# Editing a minibinder against a fungal DUF4219 protein

The target is a DUF4219 domain-containing protein from Collybiopsis confluens, and the sequence used may be just one domain of it.

Target sequence: MSETMKFAKLSNSNYNDWKSDMQAHLGEHGLWRLVCGKEPMPTKADLVKDWETKAIKAASKIYLAVGQDQKVHIREFLEDPVAMWKKLESVHVSKKPVARFNAYDDLFTISKKEDETLMDLSTRVTEAMAKIKNLRPAKFTVDELDKELEAT

The starting design, an 89-residue helical minibinder: SNFSPEQLEELRKFQRLFERLARRYGGRFPERAFERFLRELERKYPGDPEKILDKLSNGAIMFKLFMSKFGREISSDEIMELVAKTFVQ

In silico complex, binder last:
């Protein structure tokens, strides 16, 4: 008893189309308000079981709708569809490139303090570089680094 | 020897990147200092080409930063030696 999605599974190249299709699919099943955070877990204990059943159903649908290479992003959230949705958005939305270029701006505006050696400055620079590294996609090449350094 | 062909191509691209960065800021490519940096990374991280490539990425960023800010005051060789001290230790 398998249910086949009528749209392509999430890949690195189709997030915007996938998001629209997946949102419609969840809406058809009455799950979208729960996934987008507008139907939080109820405070009444006798309503929690039904809510949890909906949450697990939504999480299962999202998990089955992503390609194998995307499952690594959401494995820790298998019963939390709100967190799954937010994680996939954070991976695929272009905010990371903007945040990464802002982190480069912060780095390249670092000034040497009067009583600081060049070696001390290099330590502070290393700390600022960690922010840039944390904002990189999982597969990041020297060609991509070159392009980013050209823009700064 | 532990580098895949893809990783060897990444190394060649890093050398070209450092060459372009040196030229952009009016310096000469510090060939001996760069070769020393690479040899030190290979000695410190034998069998770990991913770590070596990661250190080269950080090195390129710091090299650009220091060339842009201090390239008129200190040589590209001295800046590359600072990069090496920072990321090999």

The target's site is mostly helical. It offers hydrophobic side chains, including Phe108, Leu118, Val125, Met129, Leu145 and Leu149, alongside charged ones such as Lys133, Asp143 and Asp146. The binder meets it with helices 1, 3 and 4.

All structures and binding effects described here come from computation, and none is a laboratory measurement. Each mutant is made from, and compared with, the working design, the best one so far.

## Ile74Tyr

Problem: What does a tyrosine do at position 74, in a binder loop?

Solution: The edit is predicted to be neutral. Ile74 only grazes the target's Leu118, while the larger tyrosine rests against it. The added contact brings no evident gain, so isoleucine stays.

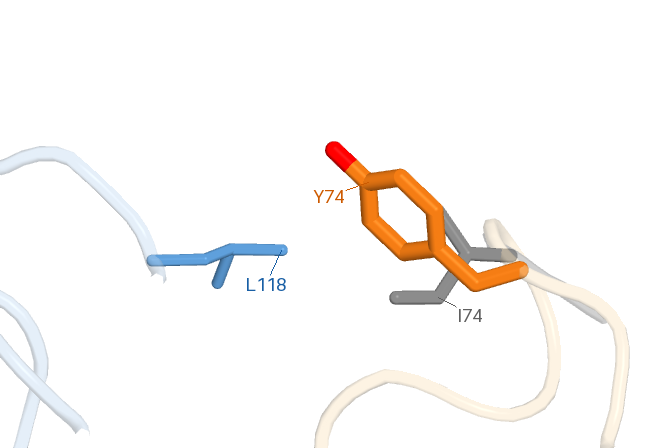
Ile74Tyr beside the target's Leu118, with the old side chain gray, the new one orange and target residues blue. Only one of the repeated predictions is pictured each time, with dashes for its possible hydrogen bonds; the discussion ignores those that don't recur across predictions.

## Glu10Tyr + Ile61Thr

Problem: How does the binder fare with tyrosine in helix 1 and threonine in helix 3?

Solution: This mutant is expected to be a weaker binder and is set aside. Glu10 hydrogen-bonds to the backbone of the target's Val142, whereas Tyr10 finds no lasting partner. Ile61 lies against the target's Tyr104, Met129 and Leu145; the smaller, more polar threonine keeps Met129 but trades the others for Leu149. Either change could be responsible.

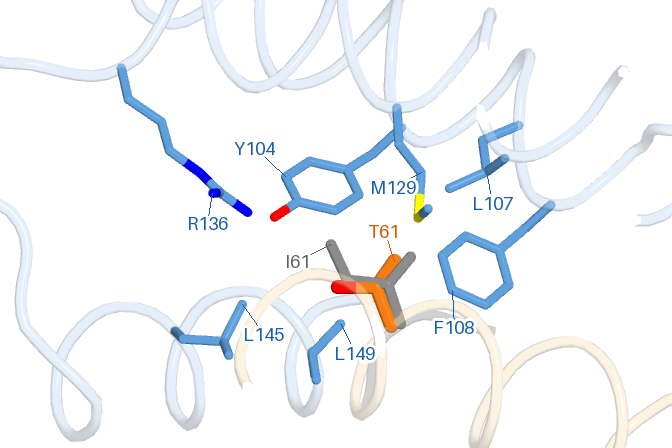
Ile61Thr with target residues including Tyr104, Met129, Leu145 and Leu149.

## Arg20Asn + Ile61Asp

Problem: What follows from asparagine in helix 1 and aspartate in helix 3?

Solution: The pair is predicted to be very harmful and is dropped. The mutant cannot be placed reliably on the target, so only the old contacts offer clues. Asparagine lacks the charge for Arg20's salt bridge to the target's Asp146, and Asp61 would bring a charge into a hydrophobic patch, probably at a high cost.

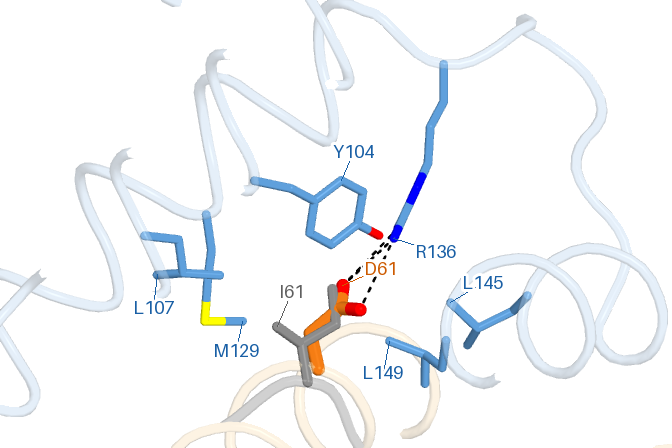
Ile61Asp with target residues including Tyr104, Met129 and Leu145.

## Leu65Glu + Lys85Tyr

Problem: Do glutamate in helix 3 and tyrosine in helix 4 suit this site?

Solution: These edits are computed to be highly unfavorable, and neither is kept. No dependable complex emerges. Leu65 sits against the target's Phe108 and Val125, which cannot compensate a buried charge, while Lys85 merely brushes its Met119. That makes glutamate the likelier cause, though the pair does not separate them.

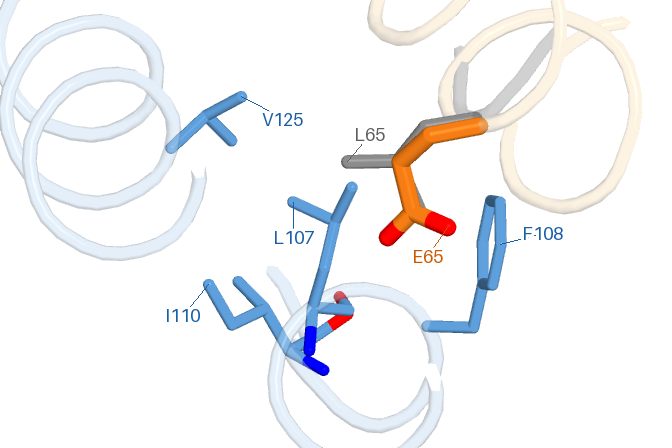
Leu65Glu with the target's Leu107, Phe108, Ile110 and Val125.

## Phe14Leu + Ala60Thr

Problem: What comes of a smaller side chain in helix 1 and a larger one in helix 3?

Solution: The pair is predicted to strengthen binding, and both edits enter the working design. Leu14 meets the target's Val142 as phenylalanine did, and Thr60, like alanine, only skims its Leu145 and Leu149. Elsewhere, the binder's Phe87 gains contact with the target's Thr126. These small shifts do not clearly explain the gain.

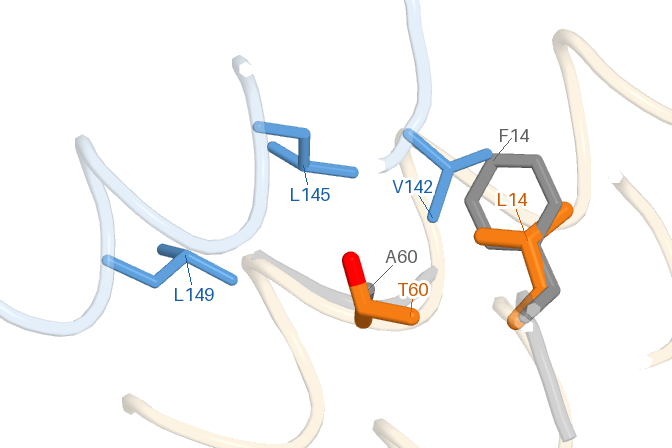
Phe14Leu + Ala60Thr with the target's Val142, Leu145 and Leu149.

## Leu17Arg + Thr86His

Problem: How do arginine in helix 1 and histidine in helix 4 affect binding?

Solution: A much weaker binder is expected, so both edits are discarded. The mutant's position on the target is uncertain. Arginine replaces a compact hydrophobic side chain lying against the target's Leu145 and Asp146, and histidine may be too bulky to reproduce Thr86's hydrogen bond to the target's Ser122.

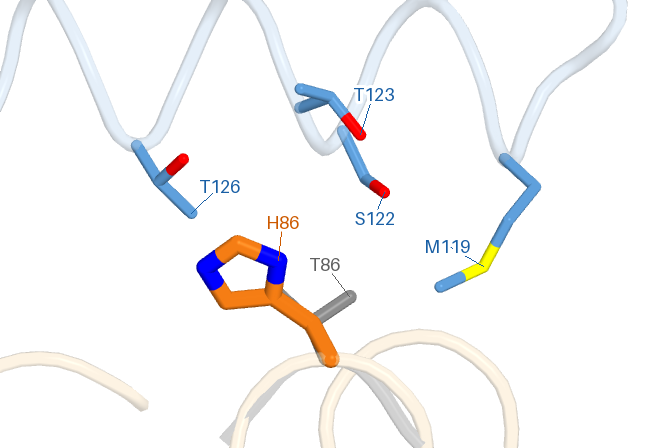
Thr86His, laid onto the earlier design's pose, with the target's Met119, Ser122, Thr123 and Thr126.

## Arg20Ala + Thr60Phe

Problem: What happens with alanine in helix 1 and phenylalanine in helix 3?

Solution: The combination is predicted to be deleterious and is not kept. Phe60 reaches the target's Leu149, but Ala20 gives up the salt bridge to its Asp146. The binder's Arg24 also loses a salt bridge to the target's Glu150, and its Leu17 leaves the target's Leu145. These losses plausibly outweigh the new hydrophobic contact.

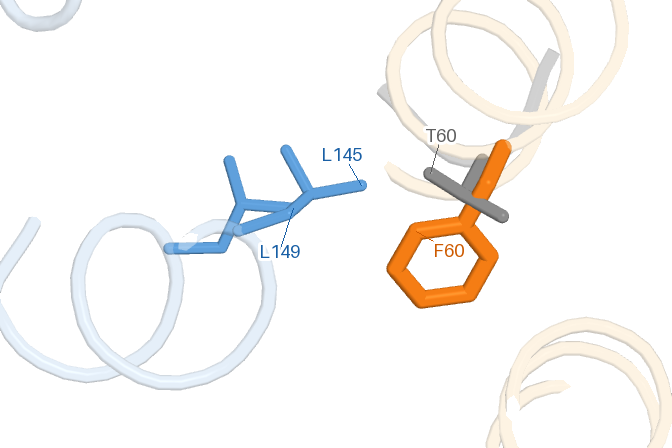
Thr60Phe with the target's Leu145 and Leu149.

## Lys13Arg + Phe87Leu

Problem: What is the effect of arginine in helix 1 with leucine in helix 4?

Solution: Together they are predicted to be harmless but no improvement, leaving the working design unchanged. Arg13 preserves lysine's salt bridge to the target's Asp143. Leu87 retreats from the target's Thr126 and Met129, while the binder's Phe66 gains the target's Val125 and Glu10 loses its backbone hydrogen bond. The changes may roughly cancel.

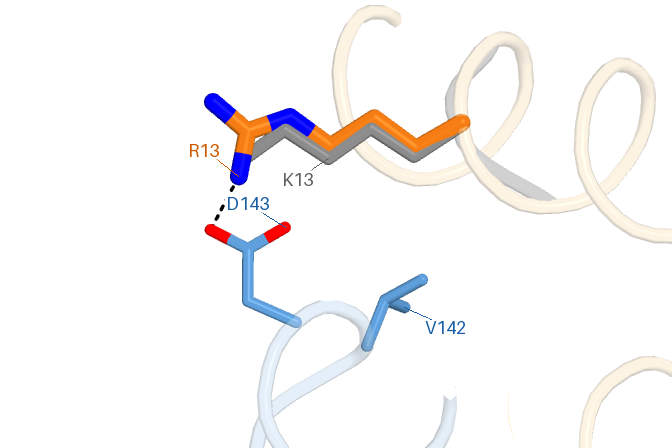
Lys13Arg with the target's Val142 and Asp143.

## Ile61Phe + Leu65Tyr

Problem: How does helix 3 fare with aromatic rings at both positions?

Solution: The mutant is computed to be strongly unfavorable and is set aside. Phe61 keeps the target's Met129 and Leu145 and adds Tyr104, Phe108, Glu148 and Leu149. Tyr65 extends to the target's Leu121 and hydrogen-bonds to its Ile110 backbone, as the binder's Lys69 loses that bond. The broader contact does not explain the result, though the rings, a helical turn apart, may crowd the site.

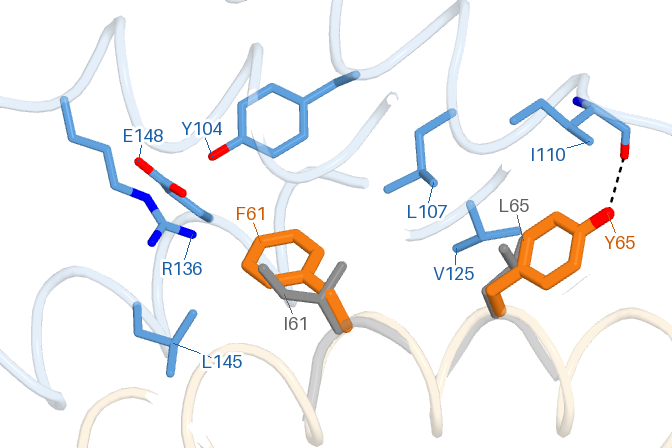
Ile61Phe + Leu65Tyr with target residues including Tyr104, Ile110, Val125, Leu145 and Glu148.

## Leu17Lys + Lys69Asp

Problem: What do lysine in helix 1 and aspartate in helix 3 bring?

Solution: They are predicted to weaken binding greatly, and neither stays. No trustworthy arrangement is found for the complex. Lys69 hydrogen-bonds to the target's backbone at Phe108 and Ile110, and a short carboxylate cannot stand in for its ammonium group as a donor. Lys17, like arginine earlier, would put a charge beside the target's Leu145.

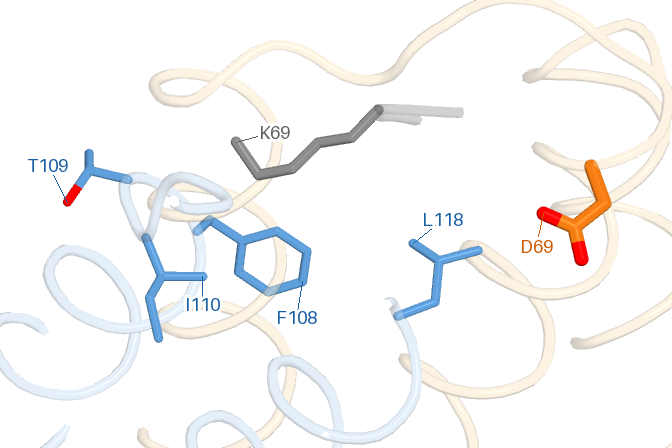
Lys69Asp, laid onto the earlier design's pose, with the target's Phe108, Thr109, Ile110 and Leu118.

## Asn58Asp + Phe87Leu

Problem: What results from aspartate in helix 3 with leucine in helix 4?

Solution: This pair is predicted to be beneficial, and both edits are carried forward. Asp58 keeps asparagine's contact with the target's Met129 and adds a salt bridge to its Lys133, already a partner of the binder's Asp54. Leu87 again draws back from the target's Thr126 and Met129. Since Phe87Leu gave no gain alongside Lys13Arg, the salt bridge is the likelier source, although Asn58Asp is not tested alone.

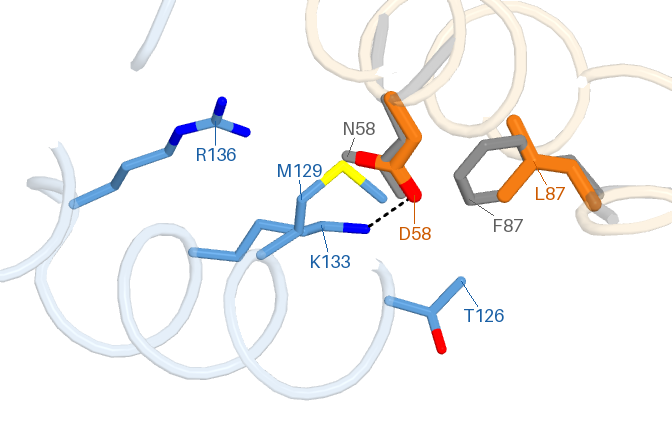
Asn58Asp + Phe87Leu with the target's Thr126, Met129, Lys133 and Arg136.

## Glu35Gln

Problem: Does removing a charge from helix 2 matter?

Solution: The edit is predicted to be neutral and is not adopted. Neither side chain holds any persistent contact with the target, which probably explains the indifference.

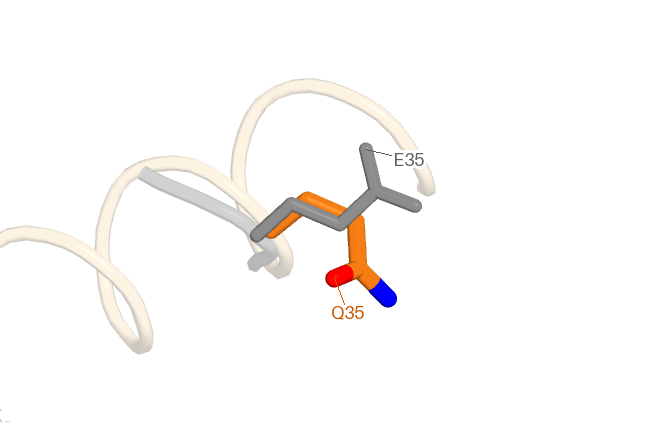
Glu35Gln, with no target residue close enough to be drawn.

## Leu14Ile + Leu82Tyr

Problem: How do isoleucine in helix 1 and tyrosine in helix 4 compare with the leucines?

Solution: The mutant is expected to be a weaker binder, so the leucines remain. Ile14 still meets the target's Val142. Tyr82 keeps the target's Leu118 but loses Met119, and it hydrogen-bonds to Ser122 while the binder's Thr86 stops doing so. Exchanging one hydrogen bond for another may not repay the lost packing, though Ile14 could also contribute.

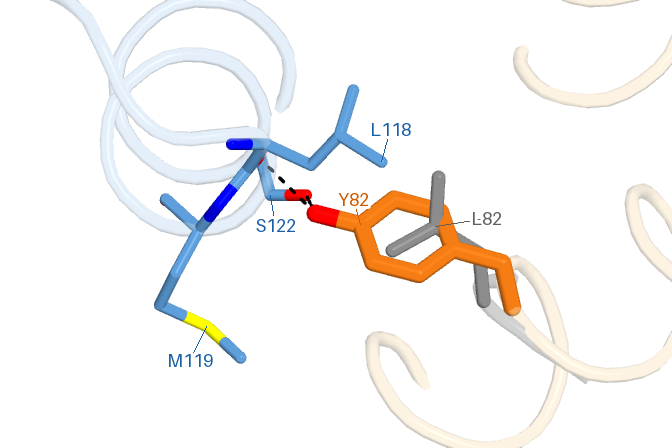
Leu82Tyr with the target's Leu118, Met119 and Ser122.

## Glu10Ile + Asp58Trp

Problem: What happens when acidic residues in helices 1 and 3 become hydrophobic?

Solution: The change is predicted to be harmful and is discarded. Ile10 cannot make glutamate's hydrogen bond to the target's Val142. Trp58 spreads over the target's Met129, Ile132, Lys133 and Arg136, but Lys133 loses its salt bridges to both binder positions 54 and 58. The extra surface apparently does not replace these polar interactions.

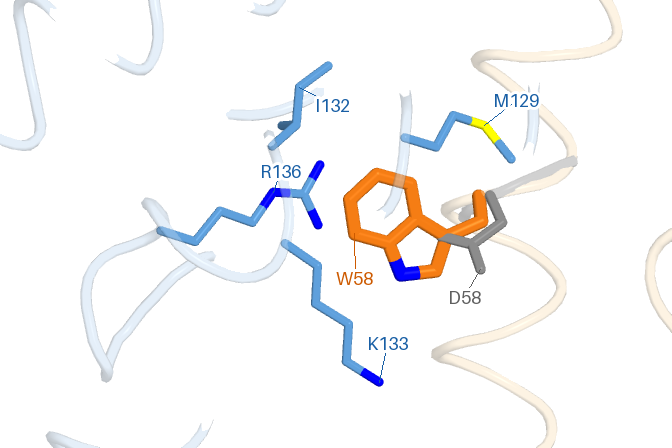
Asp58Trp with the target's Met129, Ile132, Lys133 and Arg136.

## Leu17Tyr

Problem: What does an aromatic side chain do at this position in helix 1?

Solution: On its own, this edit is predicted to weaken binding sharply, so leucine stays. Tyr17 remains beside the target's Asp146 but exchanges Leu145 for Leu149, and the binder's Lys64 loses its hydrogen bond to the target's Thr152 backbone. Taken with the arginine and lysine mutants, this suggests a need for a compact hydrophobic side chain.

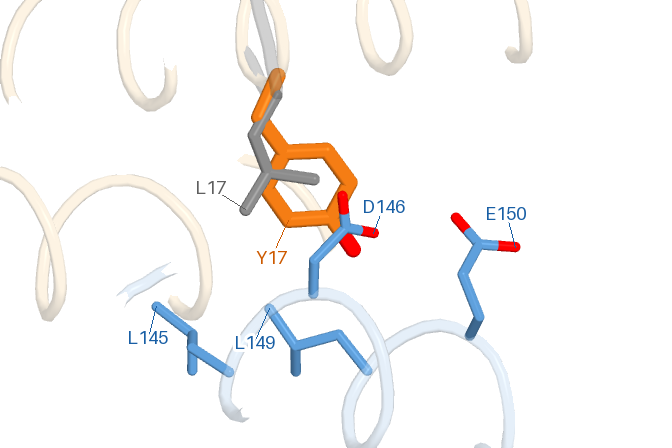
Leu17Tyr with the target's Leu145, Asp146, Leu149 and Glu150.

## Leu65Tyr

Problem: How does tyrosine at position 65 in helix 3 fare by itself?

Solution: It is predicted to be helpful and joins the working design. Tyr65 retains leucine's contacts with the target's Phe108, Ile110 and Val125 and adds Leu107 and Leu121. It also takes over the hydrogen bond to the Ile110 backbone from the binder's Lys69. The ring probably fills this patch better while satisfying its hydroxyl. The earlier setback thus points to Ile61Phe or the combination, although positions 58 and 87 have also changed since.

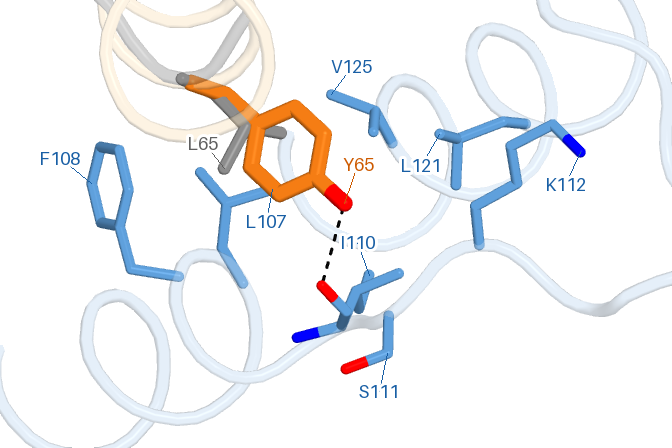
Leu65Tyr with target residues including Leu107, Phe108, Ile110, Leu121 and Val125.

## Ile74Leu

Problem: What does leucine do in place of the loop's isoleucine?

Solution: The swap is predicted to be neutral, and Ile74 stays. Isoleucine now rests against the target's Leu118, which leucine only grazes. As with tyrosine, the extent of this contact seems to matter little.

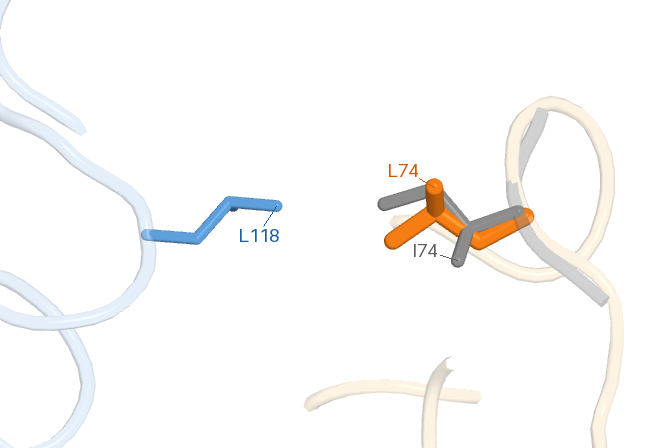
Ile74Leu beside the target's Leu118.

## What this target wants from a binder

The best design carries Phe14Leu + Asn58Asp + Ala60Thr + Leu65Tyr + Phe87Leu and is expected to be a much stronger binder than the start.

Final sequence: SNFSPEQLEELRKLQRLFERLARRYGGRFPERAFERFLRELERKYPGDPEKILDKLSDGTIMFKYFMSKFGREISSDEIMELVAKTLVQ

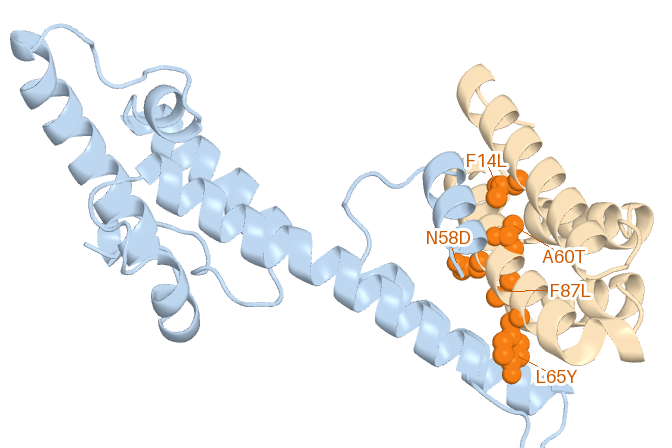
The final complex, with the target pale blue, the binder pale orange and side chains that differ from the start as orange spheres.

The predictions favor a closely fitted hydrophobic center. On the binder, that means leucine at 17 against the target's Leu145, isoleucine at 61 against its Tyr104 and Met129, and tyrosine at 65 to cover its Phe108 patch and bond to the Ile110 backbone. The binder's Met62, Phe66, Phe70 and Leu82 extend this surface across the target's helix from Leu118 to Met129, though only position 82 is varied here.

Around that center, the predictions favor matched polar partners: acidic binder residues at 54 and 58 for the target's Lys133, and basic ones at 13 and 20 for its Asp143 and Asp146. The binder's Glu10, Lys64 and Lys69 hydrogen-bond to the target's backbone, and its Thr86 to the target's Ser122. Binder positions 35 and 74 appear tolerant. Much of this evidence comes from paired edits, so individual roles remain inferences.

The predictions disfavor charges at binder positions 17, 61 and 65, aromatic rings at 17 and probably 61, and trading salt bridges for bulk. More contact alone does not ensure stronger predicted binding, and an edit from an unfavorable pair can still deserve a test by itself.